# Antibody Fv and a staphylococcal N-acetyltransferase: reading an interface one substitution at a time

The surface covered by this antibody is a mixed one: greasy strand residues in the middle, a polar turn rich in lysine and aspartate beside them, and a helix along one edge. The target is an N-acetyltransferase from Staphylococcus, an enzyme class that transfers acetyl groups from acetyl-CoA.

Target sequence: MAEIKHGHNKFYVGDSEENPDAEMTYVPTGKDKIIIDHTGVDESLRGQGIAKQLVEAGVNYARENDIKILATCPFAKQVLEETPEYHDVLLKG

Starting design, heavy chain (HC) and light chain (LC): VH: QVQLQQSGAELVRPGTSVKVSCKASGYTFTSHLMQWIKQRPGQGLEWIGVIVPKYDVMDYNANFKGKATLTADKSSSIVYMQLSSLTSDDSAVYFCARNANYKDPYLDYWGQGTTLTVSS VL: DVVMTQTPLSLPVSLGDQASISCSSSQSLLKNNIHLSHHWYLQKPGQSPKLLIYKESNRFSGVPDRFSGSGSGTYFTLKISRVEAEDLGVYFCSQTLMTVTTFGGGTKLEIK

Residues are counted sequentially along each chain. All structures and binding outcomes here come from computation on predicted interfaces; none has been measured.

On the target, V27, P28, T29, K33, I34, I35 and D37 lie in strands, G30, K31 and D32 form the turn, H8 and N9 sit in a loop, and Y61 and N65 belong to a helix. In the starting design, HC V52, Y55 and V57 cover the strand residues, while HC D59 forms a salt bridge with target K33. HC Y102 and K103 reach V27 and H8. The light chain places I34 against Y61, and M98, T99 and V100 around P28, G30 and K31. Each mutant below is built on the best design so far and compared with it.

1. The first mutant carries LC V100->A. V100 is in CDR-L3, where its side chain rests against target G30 and K31. The substitution is predicted to strengthen binding, and the mutant becomes the best design so far. A100 still touches G30 and K31. The new contacts are on the heavy chain: W47 reaches G30, Y55 reaches D37 and V57 reaches L70. The contacts at position 100 do not themselves explain the gain.

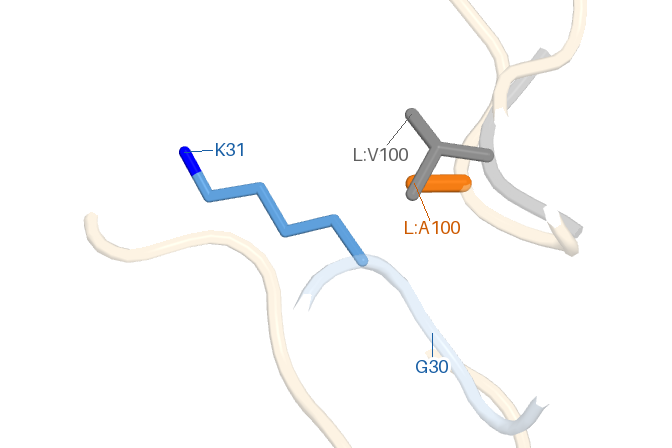
LC V100->A beside target G30 and K31, with the old side chain in gray, the new one in orange and the target residues in blue. Throughout, dashed lines are the polar contacts of just the one model drawn; only those that persist from model to model count as bonds in the text.

2. Next comes HC K103->G/LC L97->S. K103, in CDR-H3, lightly touches H8 and N9 and lay near target K10 in the starting design; L97, in CDR-L3, grazes G30 and K31. Predicted affinity is higher for the pair, which is carried forward. G103 now brushes N9 and P28, and S97 only G30. Nearby, HC L33 meets V27, HC D104 hydrogen-bonds to H8, and the LC T99 side chain hydrogen-bonds to the backbone of P28. Removing a positive charge near K10 may help, but the two substitutions were not separated.

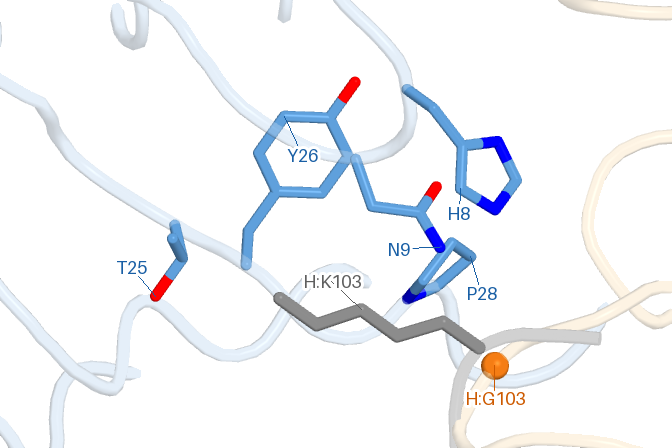
HC K103->G near target H8, N9, T25, Y26 and P28.

3. This mutant combines LC L30->P/LC A100->V. L30, in CDR-L1, has no lasting contact with the target; A100 lies on G30 and K31 and shares a backbone-to-backbone hydrogen bond with G30. The pair is disfavored by the calculation, so the best design so far is unchanged. V100 keeps its side-chain contacts but loses the backbone bond, which LC M98 takes up instead. T99 loses its hydrogen bonds to the backbones of P28 and G30, and HC W47 leaves G30. These losses fit the result, though either substitution could be behind them.

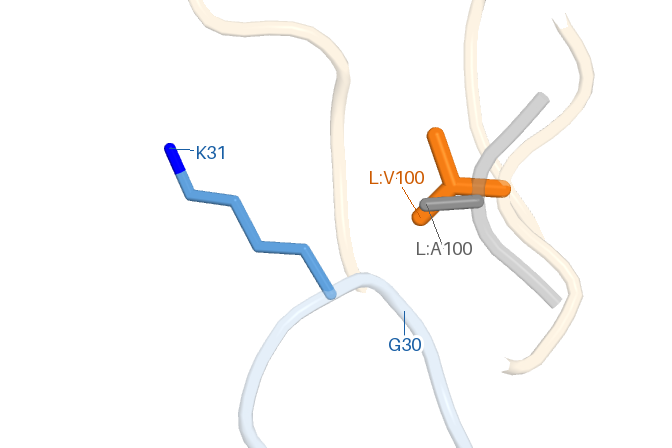
LC A100->V beside target G30 and K31.

4. HC D59->E/LC I34->K changes both chains. D59, in CDR-H2, touches T29, G30 and K33, forms a salt bridge with K33 and hydrogen-bonds to the backbone of K31, despite the nearby like charge of D32. I34, in CDR-L1, rests on Y61 and N65. The mutant is expected to reduce affinity and is set aside. E59 keeps the salt bridge but loses the hydrogen bond to K31. K34 leaves Y61, contacts N65 and I67, and hydrogen-bonds to the backbones of K31 and N65. The longer acid may fit the turn less well, but the lysine could also contribute.

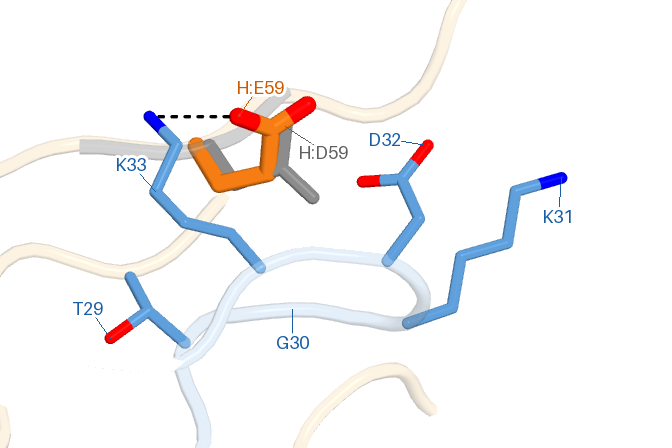
HC D59->E at the turn formed by target T29, G30, K31, D32 and K33.

5. The mutant here is HC G103->Y/LC N32->Q. G103 lightly touches N9 and P28, while N32, in CDR-L1, makes no lasting contact. Binding is predicted to weaken, and the earlier design stays in place. Yet Y103 contacts H8 and N9, with its backbone hydrogen-bonding to both, and LC H35 gains contact with N9, including a hydrogen bond. Q32 remains out of contact. The one listed loss is the T99 hydrogen bond to the P28 backbone, so the contacts do not readily explain the drop.

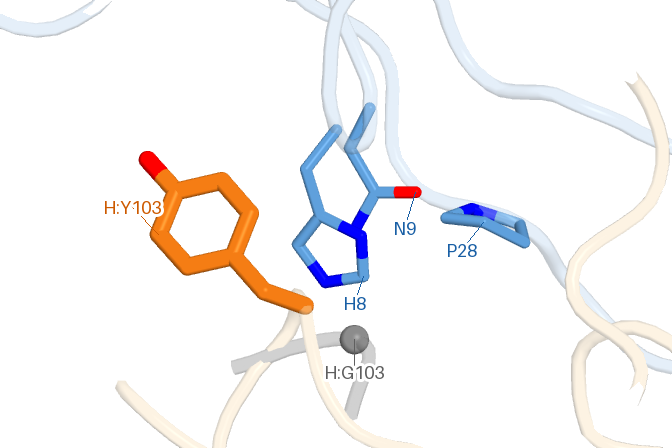
HC G103->Y near target H8, N9 and P28.

6. HC D59->R/LC N32->R introduces two positive charges. D59 holds the salt bridge with K33 and the hydrogen bond to the K31 backbone; N32 has no lasting contact. The calculation strongly disfavors this mutant, with predicted affinity far lower, and it is not carried forward. The model gives no dependable placement, so no new contacts can be read. A likely contributor is R59 itself, since it swaps an acid for a positive charge close to K31 and K33.

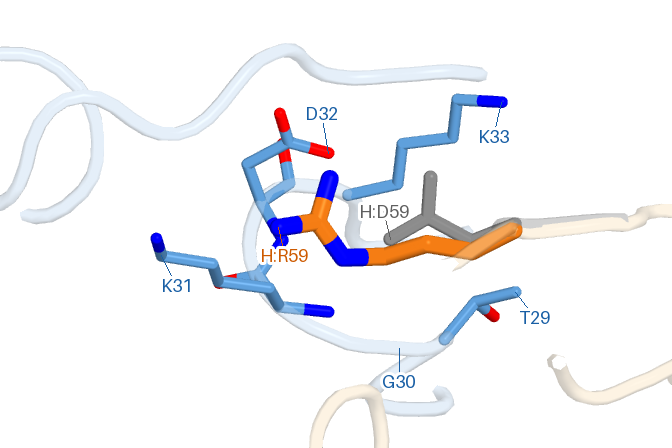
HC D59->R near target T29, G30, K31, D32 and K33, with the variant laid onto the earlier design's pose.

7. In LC K31->H/LC A100->L, the first position is in CDR-L1, where K31 grazes N65; the second is A100, against G30 and K31 of the target. Predicted affinity is lower, and the best design so far remains. H31 loses touch with N65. L100 keeps the backbone bond to G30, but its side chain now meets only target K31. T99 loses its contacts with P28, while LC H35 gains one with H8. Leucine's bulk may disturb the neighboring T99, although the histidine came with it.

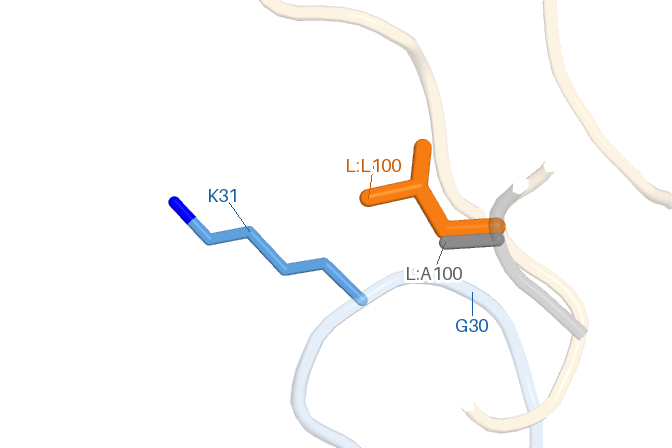
LC A100->L beside target G30 and K31.

8. HC Y55->L/HC G103->S alters two heavy-chain loops. Y55, in CDR-H2, lies against I35, D37 and T72 and hydrogen-bonds to D37; G103 brushes N9 and P28. The mutant is predicted to destabilize the complex severely and is dropped. Its binding arrangement is too uncertain to list new contacts. Leucine cannot supply tyrosine's side-chain hydrogen bond to D37, which may matter here, but the effect of S103 is not isolated.

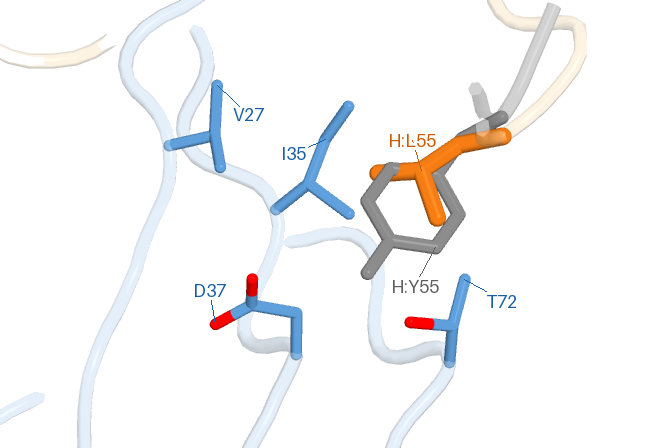
HC Y55->L near target V27, I35, D37 and T72.

9. The light chain changes again with LC K31->L/LC A100->G. K31 lightly touches N65, and A100 contacts G30 and K31 of the target. This pair is expected to reduce affinity greatly, leaving the best design so far as it was. L31 makes no lasting contact, and G100 retains only its backbone bond to G30. The whole pose shifts: HC Y55 gives up I35 and its hydrogen bond to D37 for C73 and P74, and HC V52 leaves T29. Glycine's missing side chain may loosen this edge, but L31 could share the blame.

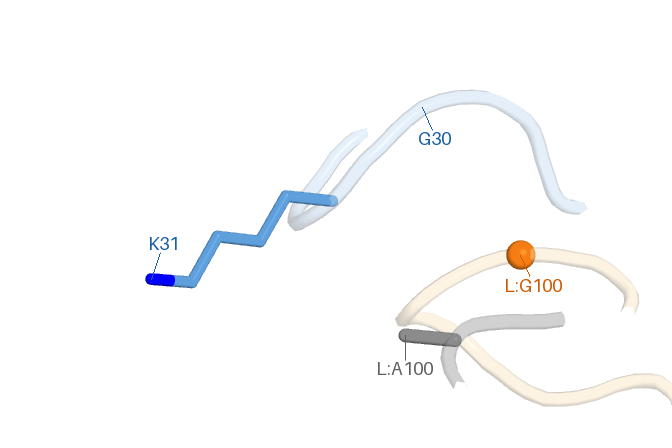
LC A100->G beside target G30 and K31.

10. HC L33->R/LC A100->G pairs a CDR-H1 position with the same CDR-L3 one. L33 rests on V27; A100 lies on G30 and K31. The predicted loss of affinity is large, and the mutant is not kept. R33 exchanges V27 for P28, contacting it and hydrogen-bonding to its backbone, while G100 keeps just the backbone bond to G30. HC D59 shifts from G30 toward T29 and K31, and T99 loses its bond to P28. A charged side chain in place of a greasy one at V27 is a plausible cost, alongside the lost side chain at position 100.

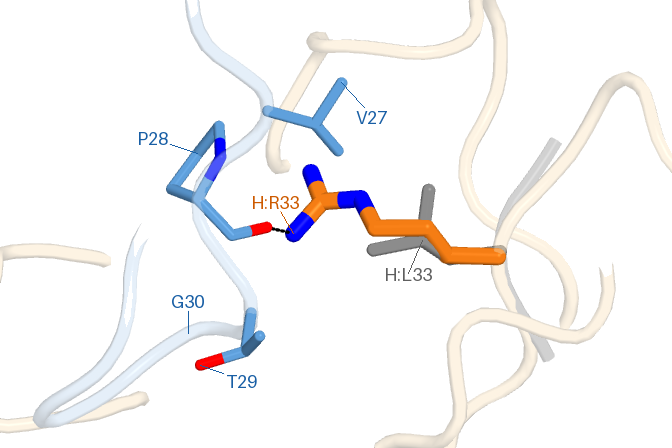
HC L33->R near target V27, P28, T29 and G30.

11. LC N32->K/LC I34->H stays within CDR-L1. N32 does not reach the target in any lasting way, whereas I34 contacts Y61 and N65. The calculation finds the mutant about equal to the best design so far, which is retained. K32 is still out of contact, and H34 turns from Y61 and N65 to H6. The new contact may offset the lost ones.

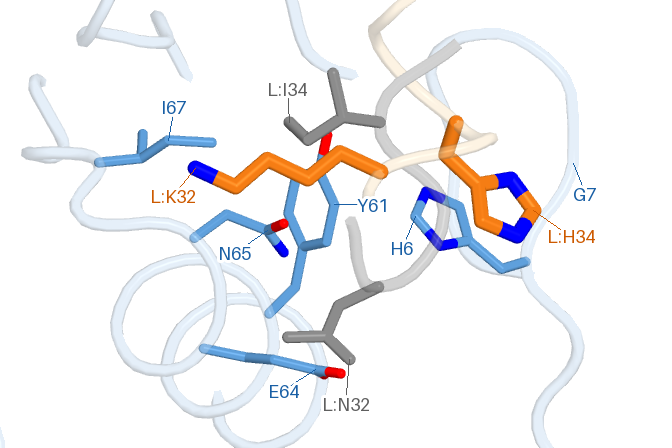
LC N32->K and LC I34->H near target H6, G7, Y61, E64, N65 and I67.

12. HC V50->L is a single substitution in CDR-H2, where V50 touches T29. Predicted affinity is essentially unchanged, and V50 stays in the design carried forward. L50 makes only light contact with T29 and G30, and HC W47 moves off G30. Valine and leucine are both greasy and similar in size, which may be why so little changes.

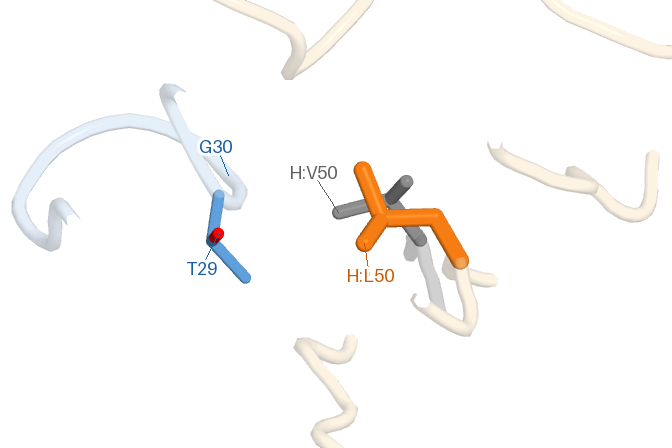
HC V50->L near target T29 and G30.

13. HC Y55->F/HC D59->L removes polar groups from two CDR-H2 side chains. Y55 hydrogen-bonds to D37 and covers I35 and T72; D59 forms the salt bridge with K33 and hydrogen-bonds to the K31 backbone. The complex is predicted to be strongly destabilized, and the substitutions are discarded. No trustworthy arrangement emerges to show new contacts. F55 cannot make the side-chain hydrogen bond and L59 cannot make the salt bridge; the pair does not show which loss weighs more.

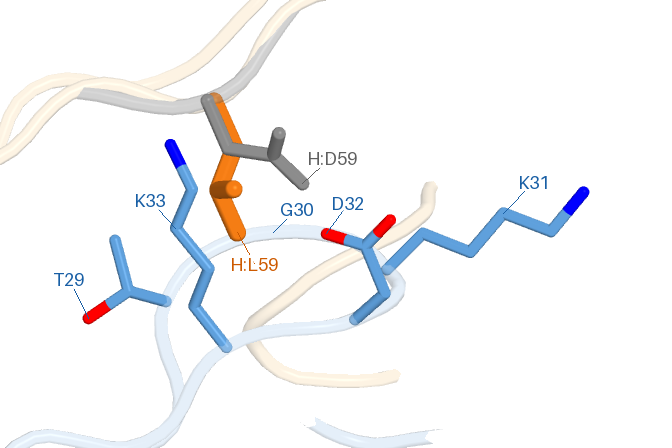
HC D59->L near target T29, G30, K31, D32 and K33, with the variant laid onto the earlier design's pose.

14. HC Y55->L/LC N32->Y returns to Y55, with its contacts to I35, D37 and T72 and its hydrogen bond to D37. N32 again has no lasting contact. The mutant is heavily disfavored by the calculation and goes no further. L55 still touches I35 and D37 but loses T72 and the hydrogen bond. HC Y102 now hydrogen-bonds to D37, yet V50 and V52 lose their contacts with T29 and I35. Leucine's lack of a polar group may be costly here; Y32, still out of contact, cannot be ruled out as a contributor.

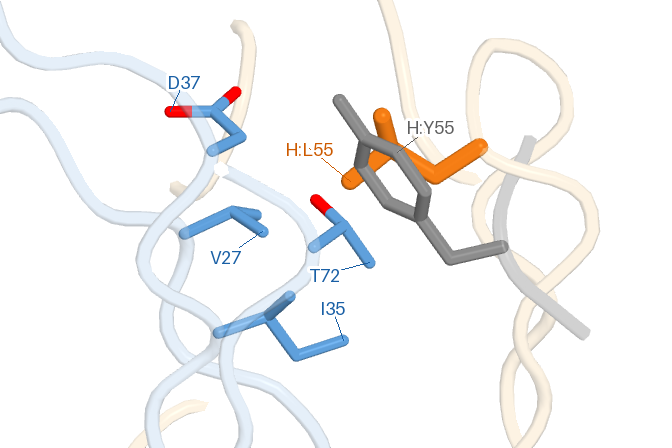
HC Y55->L near target V27, I35, D37 and T72, in the mutant that also carries LC N32->Y.

15. LC H35->N/LC A100->Y joins CDR-L1 and CDR-L3. H35 has no lasting contact in the best design so far, while A100 rests on G30 and K31 and pairs with the G30 backbone. This mutant is predicted to stabilize the complex and becomes the new best design so far. N35 hydrogen-bonds to N9. Y100 keeps the backbone bond to G30 and lays its side chain on target K31, while LC K31 gains a hydrogen bond to N65. T99 loses its contacts with P28. An aromatic ring beside a lysine and a new polar contact at N9 are both plausible sources of the gain, not separated here.

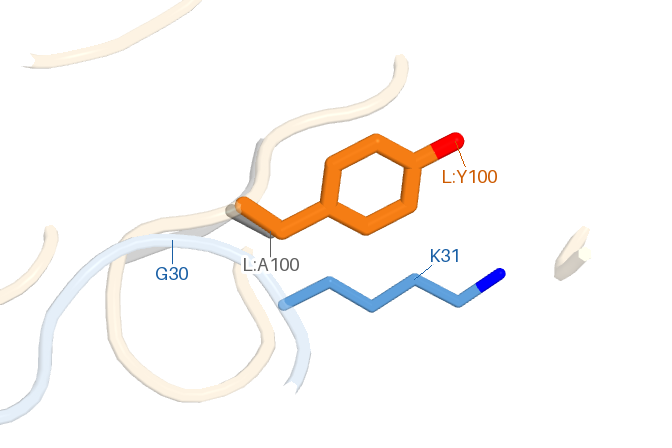
LC A100->Y beside target G30 and K31.

16. HC D59->A/HC G103->H is built on that updated design. D59 again provides the salt bridge to K33 and the hydrogen bond to the K31 backbone; G103 grazes N9, V27 and P28. Predicted affinity falls sharply, and the mutant is rejected. A59 touches only T29, while H103 hydrogen-bonds to N9 through its backbone. LC N35 gains a hydrogen bond to Y61, but LC N33 loses its contacts there and LC K31 loses N65. Alanine's missing charge is a likely part of the cost, with H103 a possible second part.

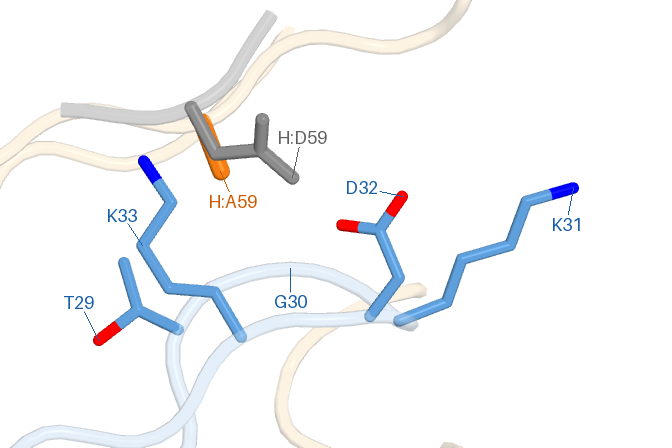
HC D59->A near target T29, G30, K31, D32 and K33.

The overall best is the mutant that added LC H35->N/LC A100->Y. It also carries HC K103->G and LC L97->S, and its predicted affinity is far higher than that of the starting design.

Final design, HC and LC: VH: QVQLQQSGAELVRPGTSVKVSCKASGYTFTSHLMQWIKQRPGQGLEWIGVIVPKYDVMDYNANFKGKATLTADKSSSIVYMQLSSLTSDDSAVYFCARNANYGDPYLDYWGQGTTLTVSS VL: DVVMTQTPLSLPVSLGDQASISCSSSQSLLKNNINLSHHWYLQKPGQSPKLLIYKESNRFSGVPDRFSGSGSGTYFTLKISRVEAEDLGVYFCSQTSMTYTTFGGGTKLEIK

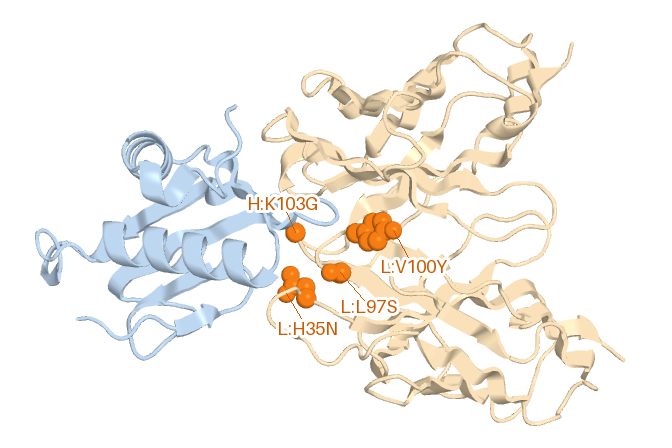
The whole final complex, with the target in pale blue, the binder in pale orange and the side chains that differ from the start shown as orange spheres.

What this target wants from a binder

The predictions favor an acid of aspartate's length at HC 59, facing K33 and the K31 backbone. Glutamate, arginine, leucine and alanine all appear in disfavored mutants, though each came with a partner. They also favor tyrosine at HC 55, which combines contact with I35 and T72 with a hydrogen bond to D37. Mutants with leucine or phenylalanine there fare far worse, again never alone.

Around these two, the strand surface suits greasy side chains: HC V52 and V57 over I35, and L33 on V27. HC 50 accepts valine or leucine about equally. Arginine at HC 33 is best avoided, with the caution that it was tried only alongside LC A100->G.

At LC 100, size alone is a poor guide. Alanine is predicted to be better than valine, and tyrosine appears in the best design, while mutants with leucine or glycine are disfavored. An aromatic side chain over target K31, with the backbone bond to G30 kept, is the most promising choice. Asparagine at LC 35 adds a polar contact to N9, but its share of the gain is unknown.

At HC 103, glycine is favored over lysine in a paired change; tyrosine, serine and histidine occur only in disfavored pairs. Keeping lysine at LC 31 looks prudent, since it can reach N65 and both replacements belong to weaker predicted mutants. LC 34 seems more tolerant, as histidine there leaves the prediction level when paired with LC N32->K.

Above all, the predictions advise against placing positive charge beside K31 and K33, or giving up the polar contacts to K33 and D37 for purely greasy ones.